# Designing a minibinder for a Rugamonas PEP-CTERM protein

The target is a PEP-CTERM protein-sorting domain-containing protein from Rugamonas.

Target sequence: MNMTTKAALAAIALTASMFAPQAQAATPVDHALVNLIDFNSDNLGNSFAGAGDFSDHFTFTTDASAYITDALLHTVKTEVTISSFGLYLASNNSLVGSSAIEVSETDSSVAQAGSGYWRFSGVNIAANTDYYVAVNGSVLSTSGTAYGGTVFITAVPEPETYAMLLGGLGIMAFLARRRKAA

Starting binder: GWRMVSKLFFIGGKIINADIDVEVEEDDDKIKIKIEIENDDDDVDFPDETIDIVTDLEPGKYKDDDNGVDIIVIDDFIFLTSDNFIIILKKEDD

Co-folded model of the target and the binder:
């Protein structure tokens, strides 16, 4: 047992300072987006019975295609505050490209009272790679609430450089075979 | 036309099974939306509901105070929210 209550309170205060609010207060909960790749869209969402912080990871793995990813979410009035919304690379938890969401309930041509929306668009993702969409925030309601949204993907044609390179190598291989007659 | 791309129905912070059908008609610069919600949950009893909404198609935020529905029109989406649901409609191109 600690020798003094004052020493224990000082230790608790130091520990509390070490656990001061940060981007990762809540433990992430994984939700698989099982329909995203096959159907080019899937649902984002969660519901909450009471107040508290949350972290939701909506996970998926791309197939042999590269994609452009767009996503939207909306909350019920001001009962849920979204602190971050973005796309991440699962291997190292890094934010993908310029997909960081500027979270603002008033950041569009639409002024909102009691409801917010968040979006990111035009985010390039690679083939055969593990990703997740992260939604982090706080529930302010004690009577129950939710957020909902959608993520979309669009297949990306091969970059012109790769297409030109592959076509050029094919043409050169074909021409090299023909030129052996000399 | 308009398609429902997301739906969430909830009571007291619990996701509830509901059959939601949405019919959408465009008339000039307005849109008419009928939402039919039928109970499909074995454990929770709630009444069926029909909601009729008329709103503008111009980008903006709108309210249907009679039904308690907030409406956001932005890009090719319409967001419909109440205390019990979130519905997202997307305009389909050819």
């Amino acid at each position: 047992m600690n020798m003094t209550t004052k020493a224990a309170l000082a230790a608790i205060a130091l520990t509390a300072s070490m656990f001061a609010p940060q981007a990762q207060a809540a433990t992430p909960v994984d939700h698989a987006l099982v329909n995203l790749i096959d159907f080019n869209s899937d649902n984002l969402g969660n519901s909450f019975a009471g107040a508290g912080d949350f972290s939701d990871h909506f996970t998926f793995t791309t197939d042999a295609s590269a994609y452009i990813t767009d996503a939207l979410l909306h909350t019920v009035k001001t009962e849920v505050t979204i602190s971050s919304f973005g796309l991440y690379l699962a291997s190292n938890n890094s934010l993908v490209g310029s997909s960081a969401i500027e979270v603002s309930e008033t950041d569009s041509s639409v002024a909102q009272a009691g409801s917010g929306y968040w979006r990111f668009s035009g985010v390039n993702i690679a083939a055969n790679t593990d990703y997740y969409v992260a939604v982090n925030g706080s529930v302010l309601s004690t009577s129950g609430t939710a957020y909902g949204g959608t993520v979309f993907i669009t297949a990306v044609p091969e970059p012109e450089t790769y297409a030109m390179l592959l076509g050029g190598l094919g043409i050169m291989a074909f021409l090299a075979r023909r030129r052996k007659a000399a | 036309g308009w398609r429902m791309v997301s739906k969430l129905f909830f009571i007291g912070g619990k996701i509830i099974n509901a059959d939601i059908d949405v019919e959408v008609e465009e008339d000039d610069d307005k849109i008419k939306i009928k939402i039919e919600i039928e109970n499909d949950d074995d454990d929770v009893d709630f009444p069926d509901e029909t909601i009729d909404i008329v709103t503008d198609l111009e980008p903006g935020k709108y309210k249907d105070d009679d039904n308690g529905v907030d409406i956001i029109v932005i890009d090719d989406f319409i967001f419909l929210t109440s205390d019990n649901f979130i519905i997202i409609l997307k305009k389909e191109d050819d």

All structures and outcomes here are computed, not measured in the laboratory.

## Round 1

Binder aspartate 83 to tryptophan comes with isoleucine 88 to tyrosine. Asp83 forms a salt bridge with target Lys77, and Ile88 rests against target Gly149. Does this variant retain less affinity than the baseline, the best design so far?

Prediction: Yes, it retains less, and cannot be placed reliably. Losing the salt bridge or adding bulk may be responsible.

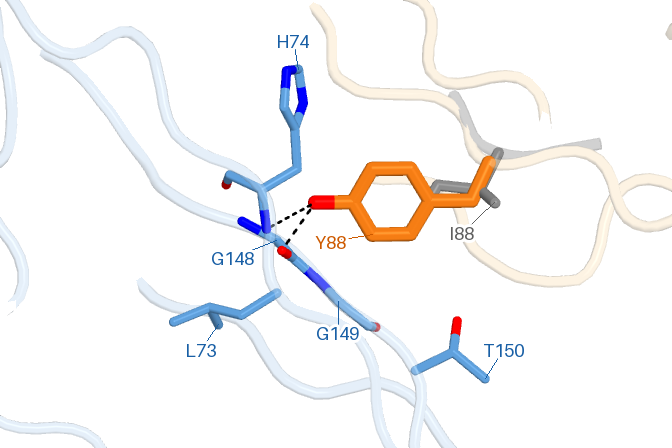
Isoleucine 88 to tyrosine, with the old side chain gray, the new one orange, and target residues, including His74 and Gly149, blue. These views use one predicted model apiece and draw its polar contacts as dashes; the text follows the consensus of the predictions, so the two can differ.

## Round 2

Binder Lys61 grazes target Val110 and Ser115, while binder Phe79 lies against target Leu72 and His74. Should lysine 61 to arginine with phenylalanine 79 to tryptophan be considered a gain-of-binding variant?

Prediction: No, it loses binding, and its placement is uncertain. The larger ring may fit poorly, though arginine could also contribute.

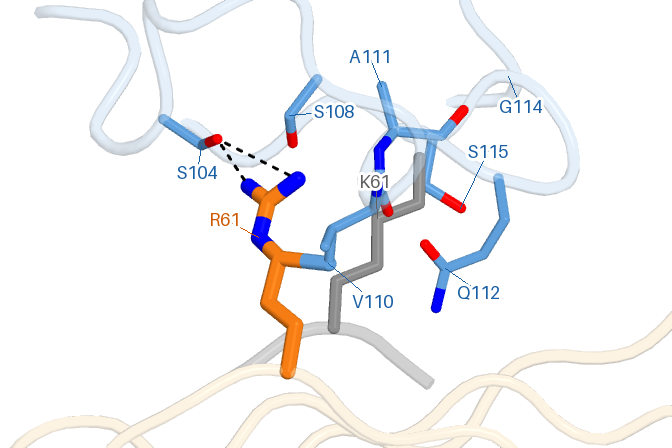
Lysine 61 to arginine, near target Val110 and Ser115.

## Round 3

Consider binder lysine 14 to glutamine with phenylalanine 79 to lysine. Lys14 brushes target Ser47, and Phe79 covers target Leu72 and His74. Does the pair raise, lower or preserve binding?

Prediction: It lowers binding, leaving no dependable pose. A charged chain plausibly makes a poor substitute for a ring against leucine.

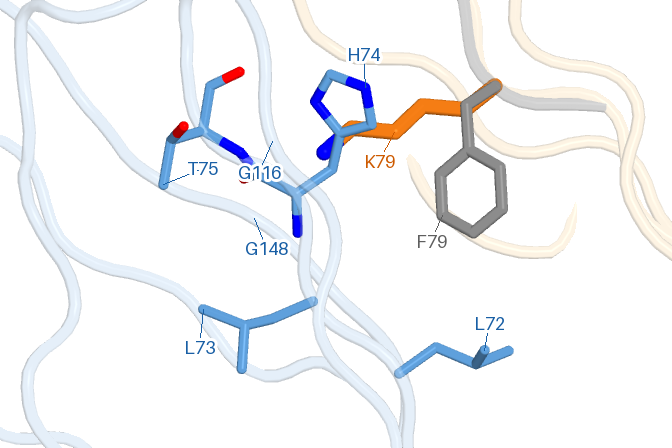
Phenylalanine 79 to lysine, overlaid on the baseline pose near target Leu72 and His74.

## Round 4

In the binder's loops, Gly13 makes a backbone hydrogen bond to target Ser47, and Ile74 leans on target Tyr117. Does glycine 13 to threonine with isoleucine 74 to histidine leave less affinity than the baseline?

Prediction: Yes, it leaves less, with no clear binding arrangement. Position 13 may lack room for a side chain, but that substitution is not isolated.

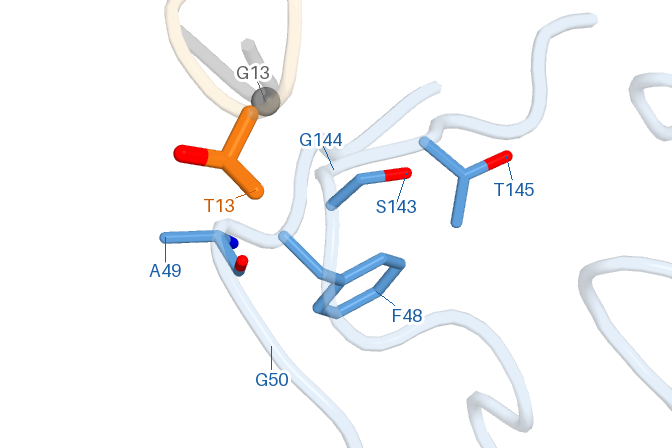
Glycine 13 to threonine, overlaid on the baseline pose near target Phe48 and Ala49.

## Round 5

Binder Gly12 lightly touches target Ala49, Ser143 and Gly144, as binder Lys61 does target Val110 and Ser115. Is glycine 12 to aspartate with lysine 61 to threonine a gain-of-binding variant?

Prediction: No, it loses binding, and the pose is unresolved. Such faint contacts do not explain the loss.

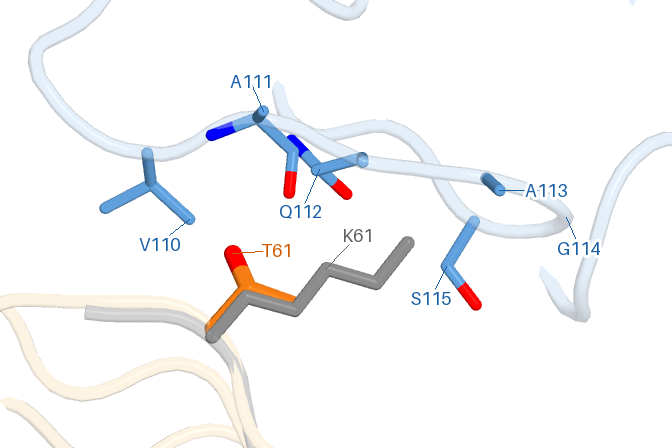
Lysine 61 to threonine, overlaid on the baseline pose near target Val110 and Ser115.

## Round 6

Consider binder serine 82 to leucine with isoleucine 86 to methionine. Ser82 skims target Val76, while Ile86 nestles against target Val76, Tyr147 and Gly148. Does binding rise, fall or hold?

Prediction: It falls, and no trustworthy pose emerges. Flexible methionine may pack less neatly than branched isoleucine, or leucine may disturb its loop.

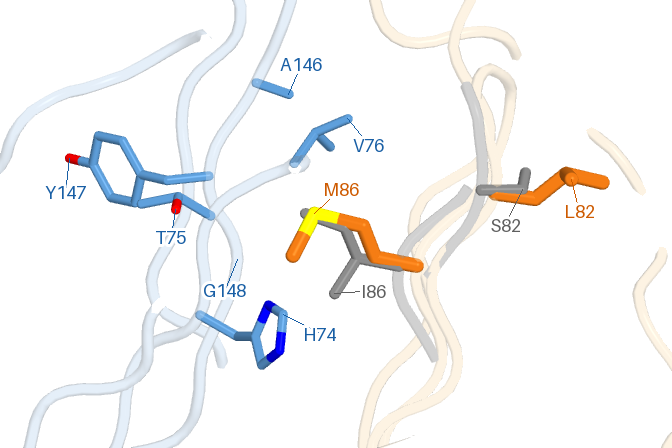
Isoleucine 86 to methionine and serine 82 to leucine, overlaid on the baseline pose near target Val76 and Tyr147.

## Round 7

Binder Val5 just reaches target Asn43, Thr150 and Phe152, and the backbone of binder Gly13 bonds to target Ser47. Does valine 5 to methionine with glycine 13 to histidine retain less affinity than the baseline?

Prediction: Yes, it retains less, and its position is doubtful. Both variants replacing Gly13 fare worse, hinting that this loop needs glycine, although each carries another substitution.

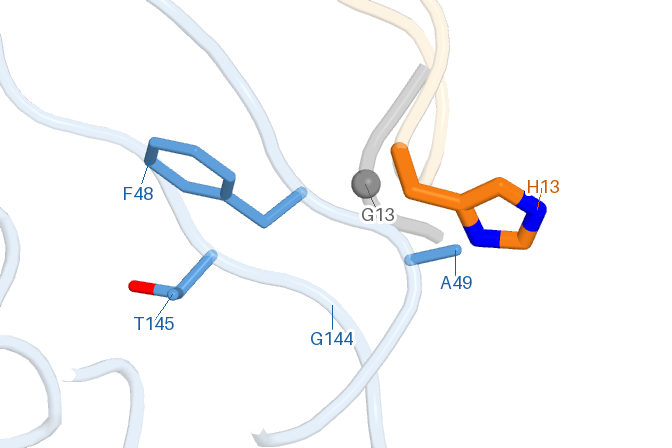
Glycine 13 to histidine, near target Phe48 and Thr145.

## Round 8

Binder serine 6 to glycine accompanies phenylalanine 77 to tyrosine. Ser6 hydrogen-bonds to the target's Asn43 and Gly149 backbone, and Phe77 sits against target Leu72 and Phe152. Should this count as a gain-of-binding variant?

Prediction: Yes, it gains greatly and becomes the baseline. Tyr77 keeps the ring contacts and adds a hydrogen bond to target Asp70. Gly6 gives up serine's bonds, but the neighbouring Val5 backbone now bonds to target Thr150, while binder Lys90 leaves target Phe152. The added hydroxyl, a resettled first strand or both could explain the gain.

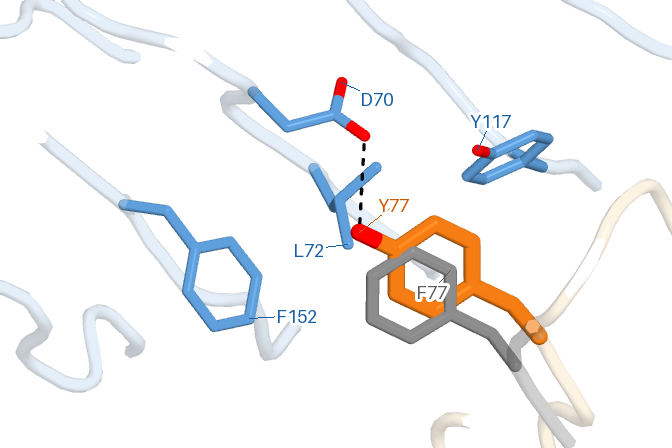
Phenylalanine 77 to tyrosine, near target Asp70, Leu72 and Phe152.

## Round 9

Consider isoleucine 86 to threonine with isoleucine 88 to leucine, on the binder's eighth strand. The isoleucines cover target Val76 and the stretch from Ala146 to Gly149. Does the pair raise, lower or preserve binding?

Prediction: It lowers binding sharply. The binder adopts a different pose, with Thr86 hydrogen-bonding to target His74 and Leu88 only grazing target Thr75, Val76 and Ser115. The isoleucines' hydrophobic fit probably helps hold the original alignment.

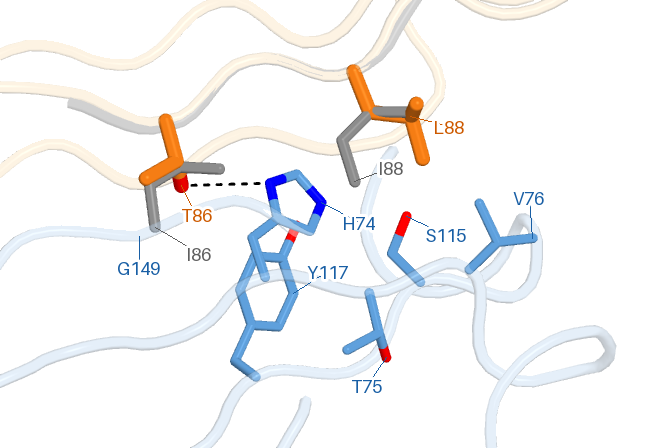
Isoleucine 86 to threonine and isoleucine 88 to leucine near target His74 and Val76, with the old binder overlaid on the new pose.

## Round 10

Binder Ile15 bonds through its backbone to target Ser47, and binder Ile72 rests on target His74. Does isoleucine 15 to proline with isoleucine 72 to aspartate retain less affinity than the baseline?

Prediction: No, it holds much more and becomes the baseline. Asp72 hydrogen-bonds to target His74, despite the like charge of target Glu105 nearby, while Pro15 scarcely touches target Ser47. Binder Leu8, Phe10 and Lys90 gain packing against target Asn46, Ser47 and Phe152 respectively, and binder Thr81 leaves target His74. A polar partner for the histidine may help, as may a reshaped loop.

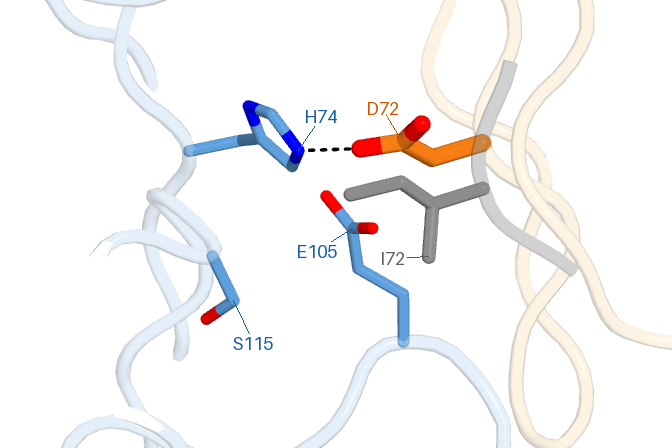
Isoleucine 72 to aspartate, near target His74 and Glu105.

## Round 11

Binder Phe10 lies against target Ser47, Thr145 and Ala146, and binder Phe79 against target Leu72, His74 and Tyr117. Is phenylalanine 10 to histidine with phenylalanine 79 to leucine a gain-of-binding variant?

Prediction: No, it loses binding heavily. Both new residues keep the same partners, though binder Lys61 and Asp72 lose some packing. The contacts explain little; perhaps polar histidine or smaller leucine covers the surface less well.

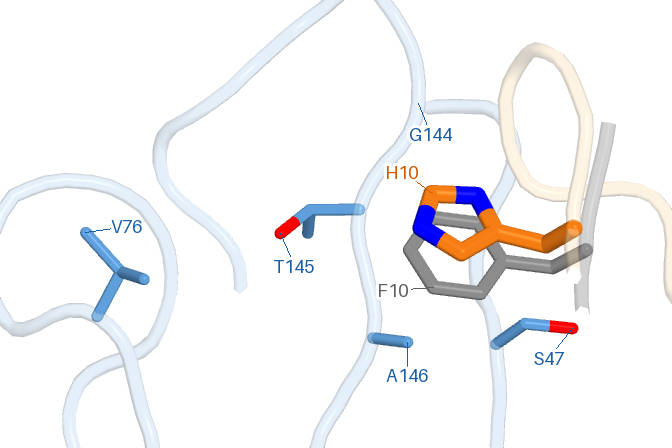
Phenylalanine 10 to histidine, near target Ser47, Thr145 and Ala146.

## Round 12

Consider binder lysine 14 to glycine with proline 15 to asparagine. Both old loop residues only brush target Ser47. Does binding rise, fall or hold?

Prediction: It roughly holds, and the baseline stays. Asn15 hydrogen-bonds to target Ser47 through backbone and side chain, but binder Gly13 loses its backbone bond to target Phe48, and binder Leu8 leaves target Asn46. Gains and losses may cancel.

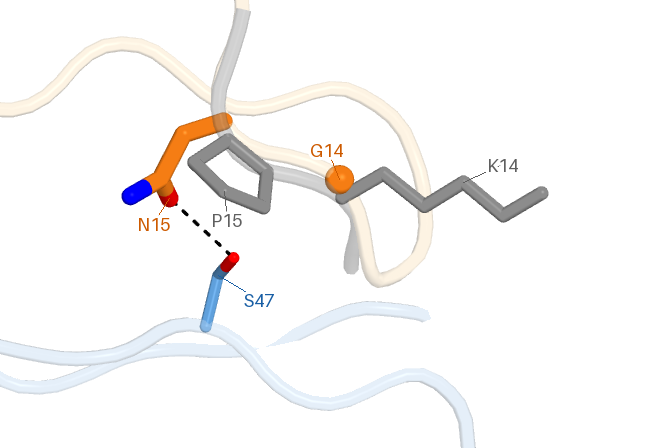
Proline 15 to asparagine and lysine 14 to glycine, near target Ser47.

## Round 13

Binder Leu8 presses on target Asn46, while binder Gly60 skims target Glu105 and Thr106. Does leucine 8 to threonine with glycine 60 to leucine leave less affinity than the baseline?

Prediction: Yes, it leaves less. Thr8 makes only glancing contacts, Leu60 has no steady partner, and binder Asp72 loses its packing on target His74. These losses may outweigh a new backbone bond from binder Lys7 to target Asn43.

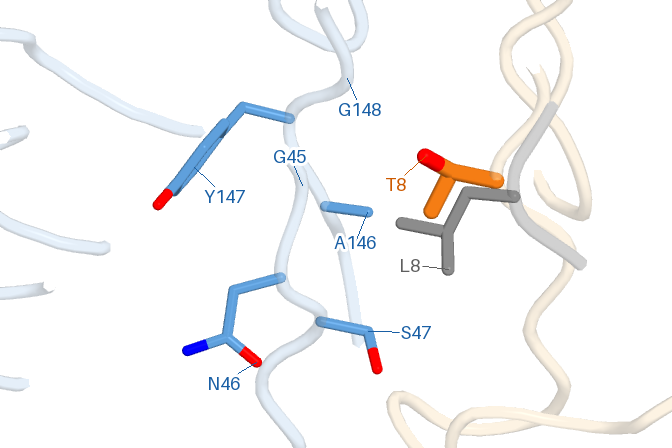
Leucine 8 to threonine, near target Asn46 and Ala146.

## Round 14

Binder Asp72 bonds to target His74 near target Glu105, and binder Ser82 grazes target Val76. Should aspartate 72 to arginine with serine 82 to aspartate count as a gain-of-binding variant?

Prediction: No, binding is about neutral, and the baseline stays. Arg72 keeps the histidine bond, forms a salt bridge with target Glu105 and bonds to the target's Ser115 backbone. Asp82 remains peripheral. Bonding to the histidine may matter more than charge, unless Asp82 masks a benefit.

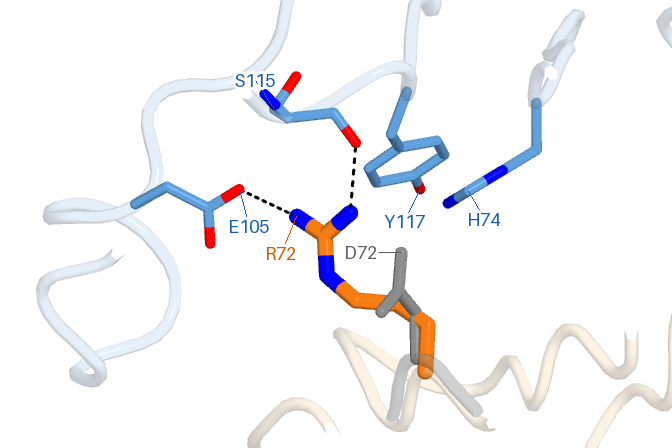
Aspartate 72 to arginine, near target His74, Glu105 and Ser115.

## Round 15

Consider binder proline 15 to threonine with isoleucine 74 to tryptophan. Pro15 hardly reaches target Ser47, and Ile74 rests against target Glu105 and Tyr117. Does the pair raise, lower or preserve binding?

Prediction: It raises binding and becomes the baseline. Trp74 extends the packing to target Val103 and Ser104, and Thr15 bonds to target Ser47 through backbone and side chain. The salt bridge to target Arg119 passes from binder Asp75 to Asp76. Similar bonds from Asn15 bring no net gain in round 12, so the broad ring may contribute, but neither substitution is isolated.

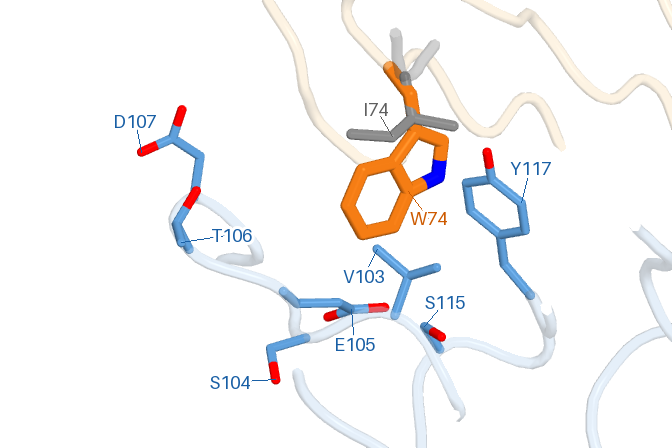
Isoleucine 74 to tryptophan, near target Val103, Ser104, Glu105 and Tyr117.

## Round 16

Binder Lys7 brushes target Asn43, and binder Thr15 hydrogen-bonds to target Ser47. Does lysine 7 to histidine with threonine 15 to glutamine retain less affinity than the baseline?

Prediction: Yes, far less. His7 stays marginal, and Gln15 keeps only the backbone bond. Binder Lys61 loses a bond to target Ser115, and binder Trp74 leaves target Ser104. Proline serves earlier without a side-chain bond, so that loss alone seems insufficient; longer glutamine or His7 may unsettle the wider fit.

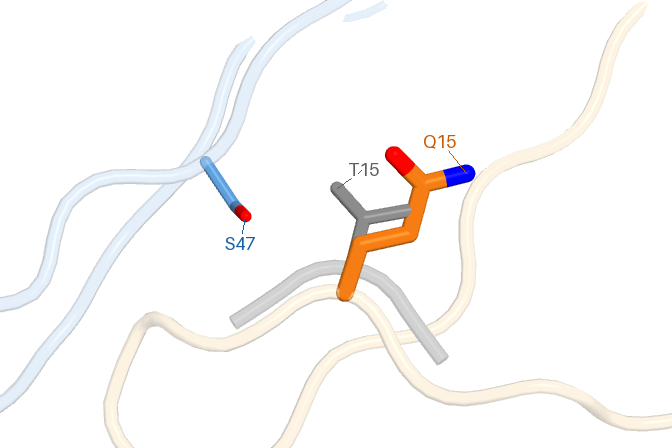
Threonine 15 to glutamine, near target Ser47.

## Round 17

Binder Leu8 now only skims target Asn46, Ala146 and Tyr147. Binder Tyr77 bonds to target Asp70 and covers target Leu72 and Phe152. Is leucine 8 to valine with tyrosine 77 to glutamine a gain-of-binding variant?

Prediction: No, it loses a great deal of binding. Val8 settles against target Ala146, but Gln77 merely grazes target Leu72, and the salt bridge to target Arg119 is among the other contacts lost. Removing the ring and its hydroxyl is a likely cause, though valine may contribute.

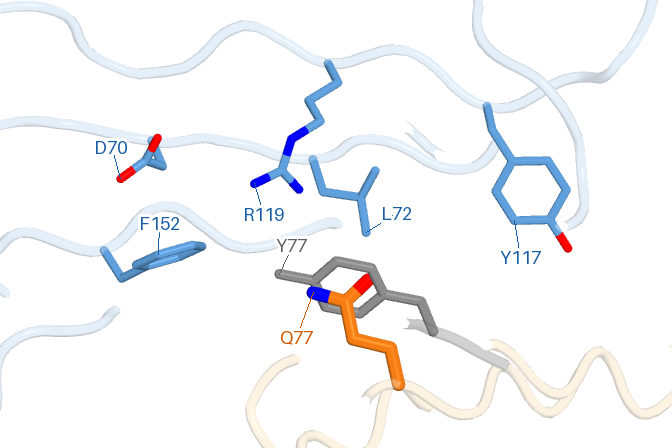
Tyrosine 77 to glutamine, near target Asp70, Leu72 and Phe152.

## What this target wants from a binder

The best design comes from round 15 and is predicted to bind far better than the start, with a confidently modelled interface. It carries Gly6 and Tyr77 from round 8, Asp72 from round 10, and Thr15 and Trp74 from round 15.

Final binder: GWRMVGKLFFIGGKTINADIDVEVEEDDDKIKIKIEIENDDDDVDFPDETIDIVTDLEPGKYKDDDNGVDIDVWDDYIFLTSDNFIIILKKEDD

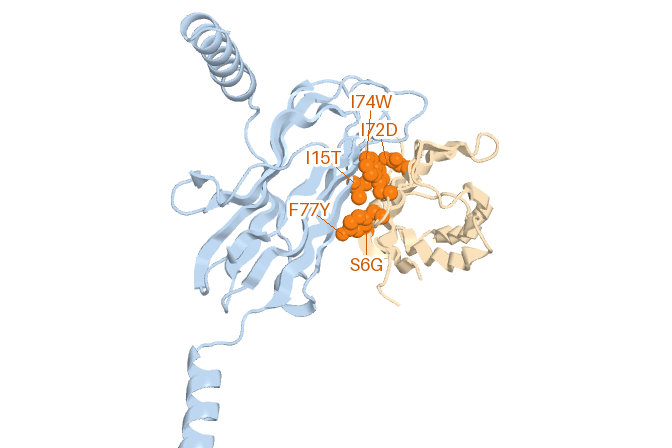
The final complex, with the target pale blue, the binder pale orange and side chains that differ from the start as orange spheres.

Because substitutions come in pairs, preferences at single positions are inferences. The predictions favor aromatic binder residues over the target's Leu72, His74, Tyr117 and Phe152: tryptophan at 74, phenylalanine at 79, and tyrosine at 77, which also bonds to target Asp70. Binder Phe10, Ile86 and Ile88 supply hydrophobic cover for target Val76 and the strand from Thr145 to Gly149.

Around this packing, the predictions favor a hydrogen-bonding residue of either charge at binder position 72, facing target His74. They also favor glycine at 13 and a compact residue such as threonine at 15 beside target Ser47, and the best design keeps aspartates opposite target Lys77 and Arg119. They argue against adding a side chain at binder position 13, replacing Phe10, Phe79, Ile86 or Ile88, or removing the ring at 77.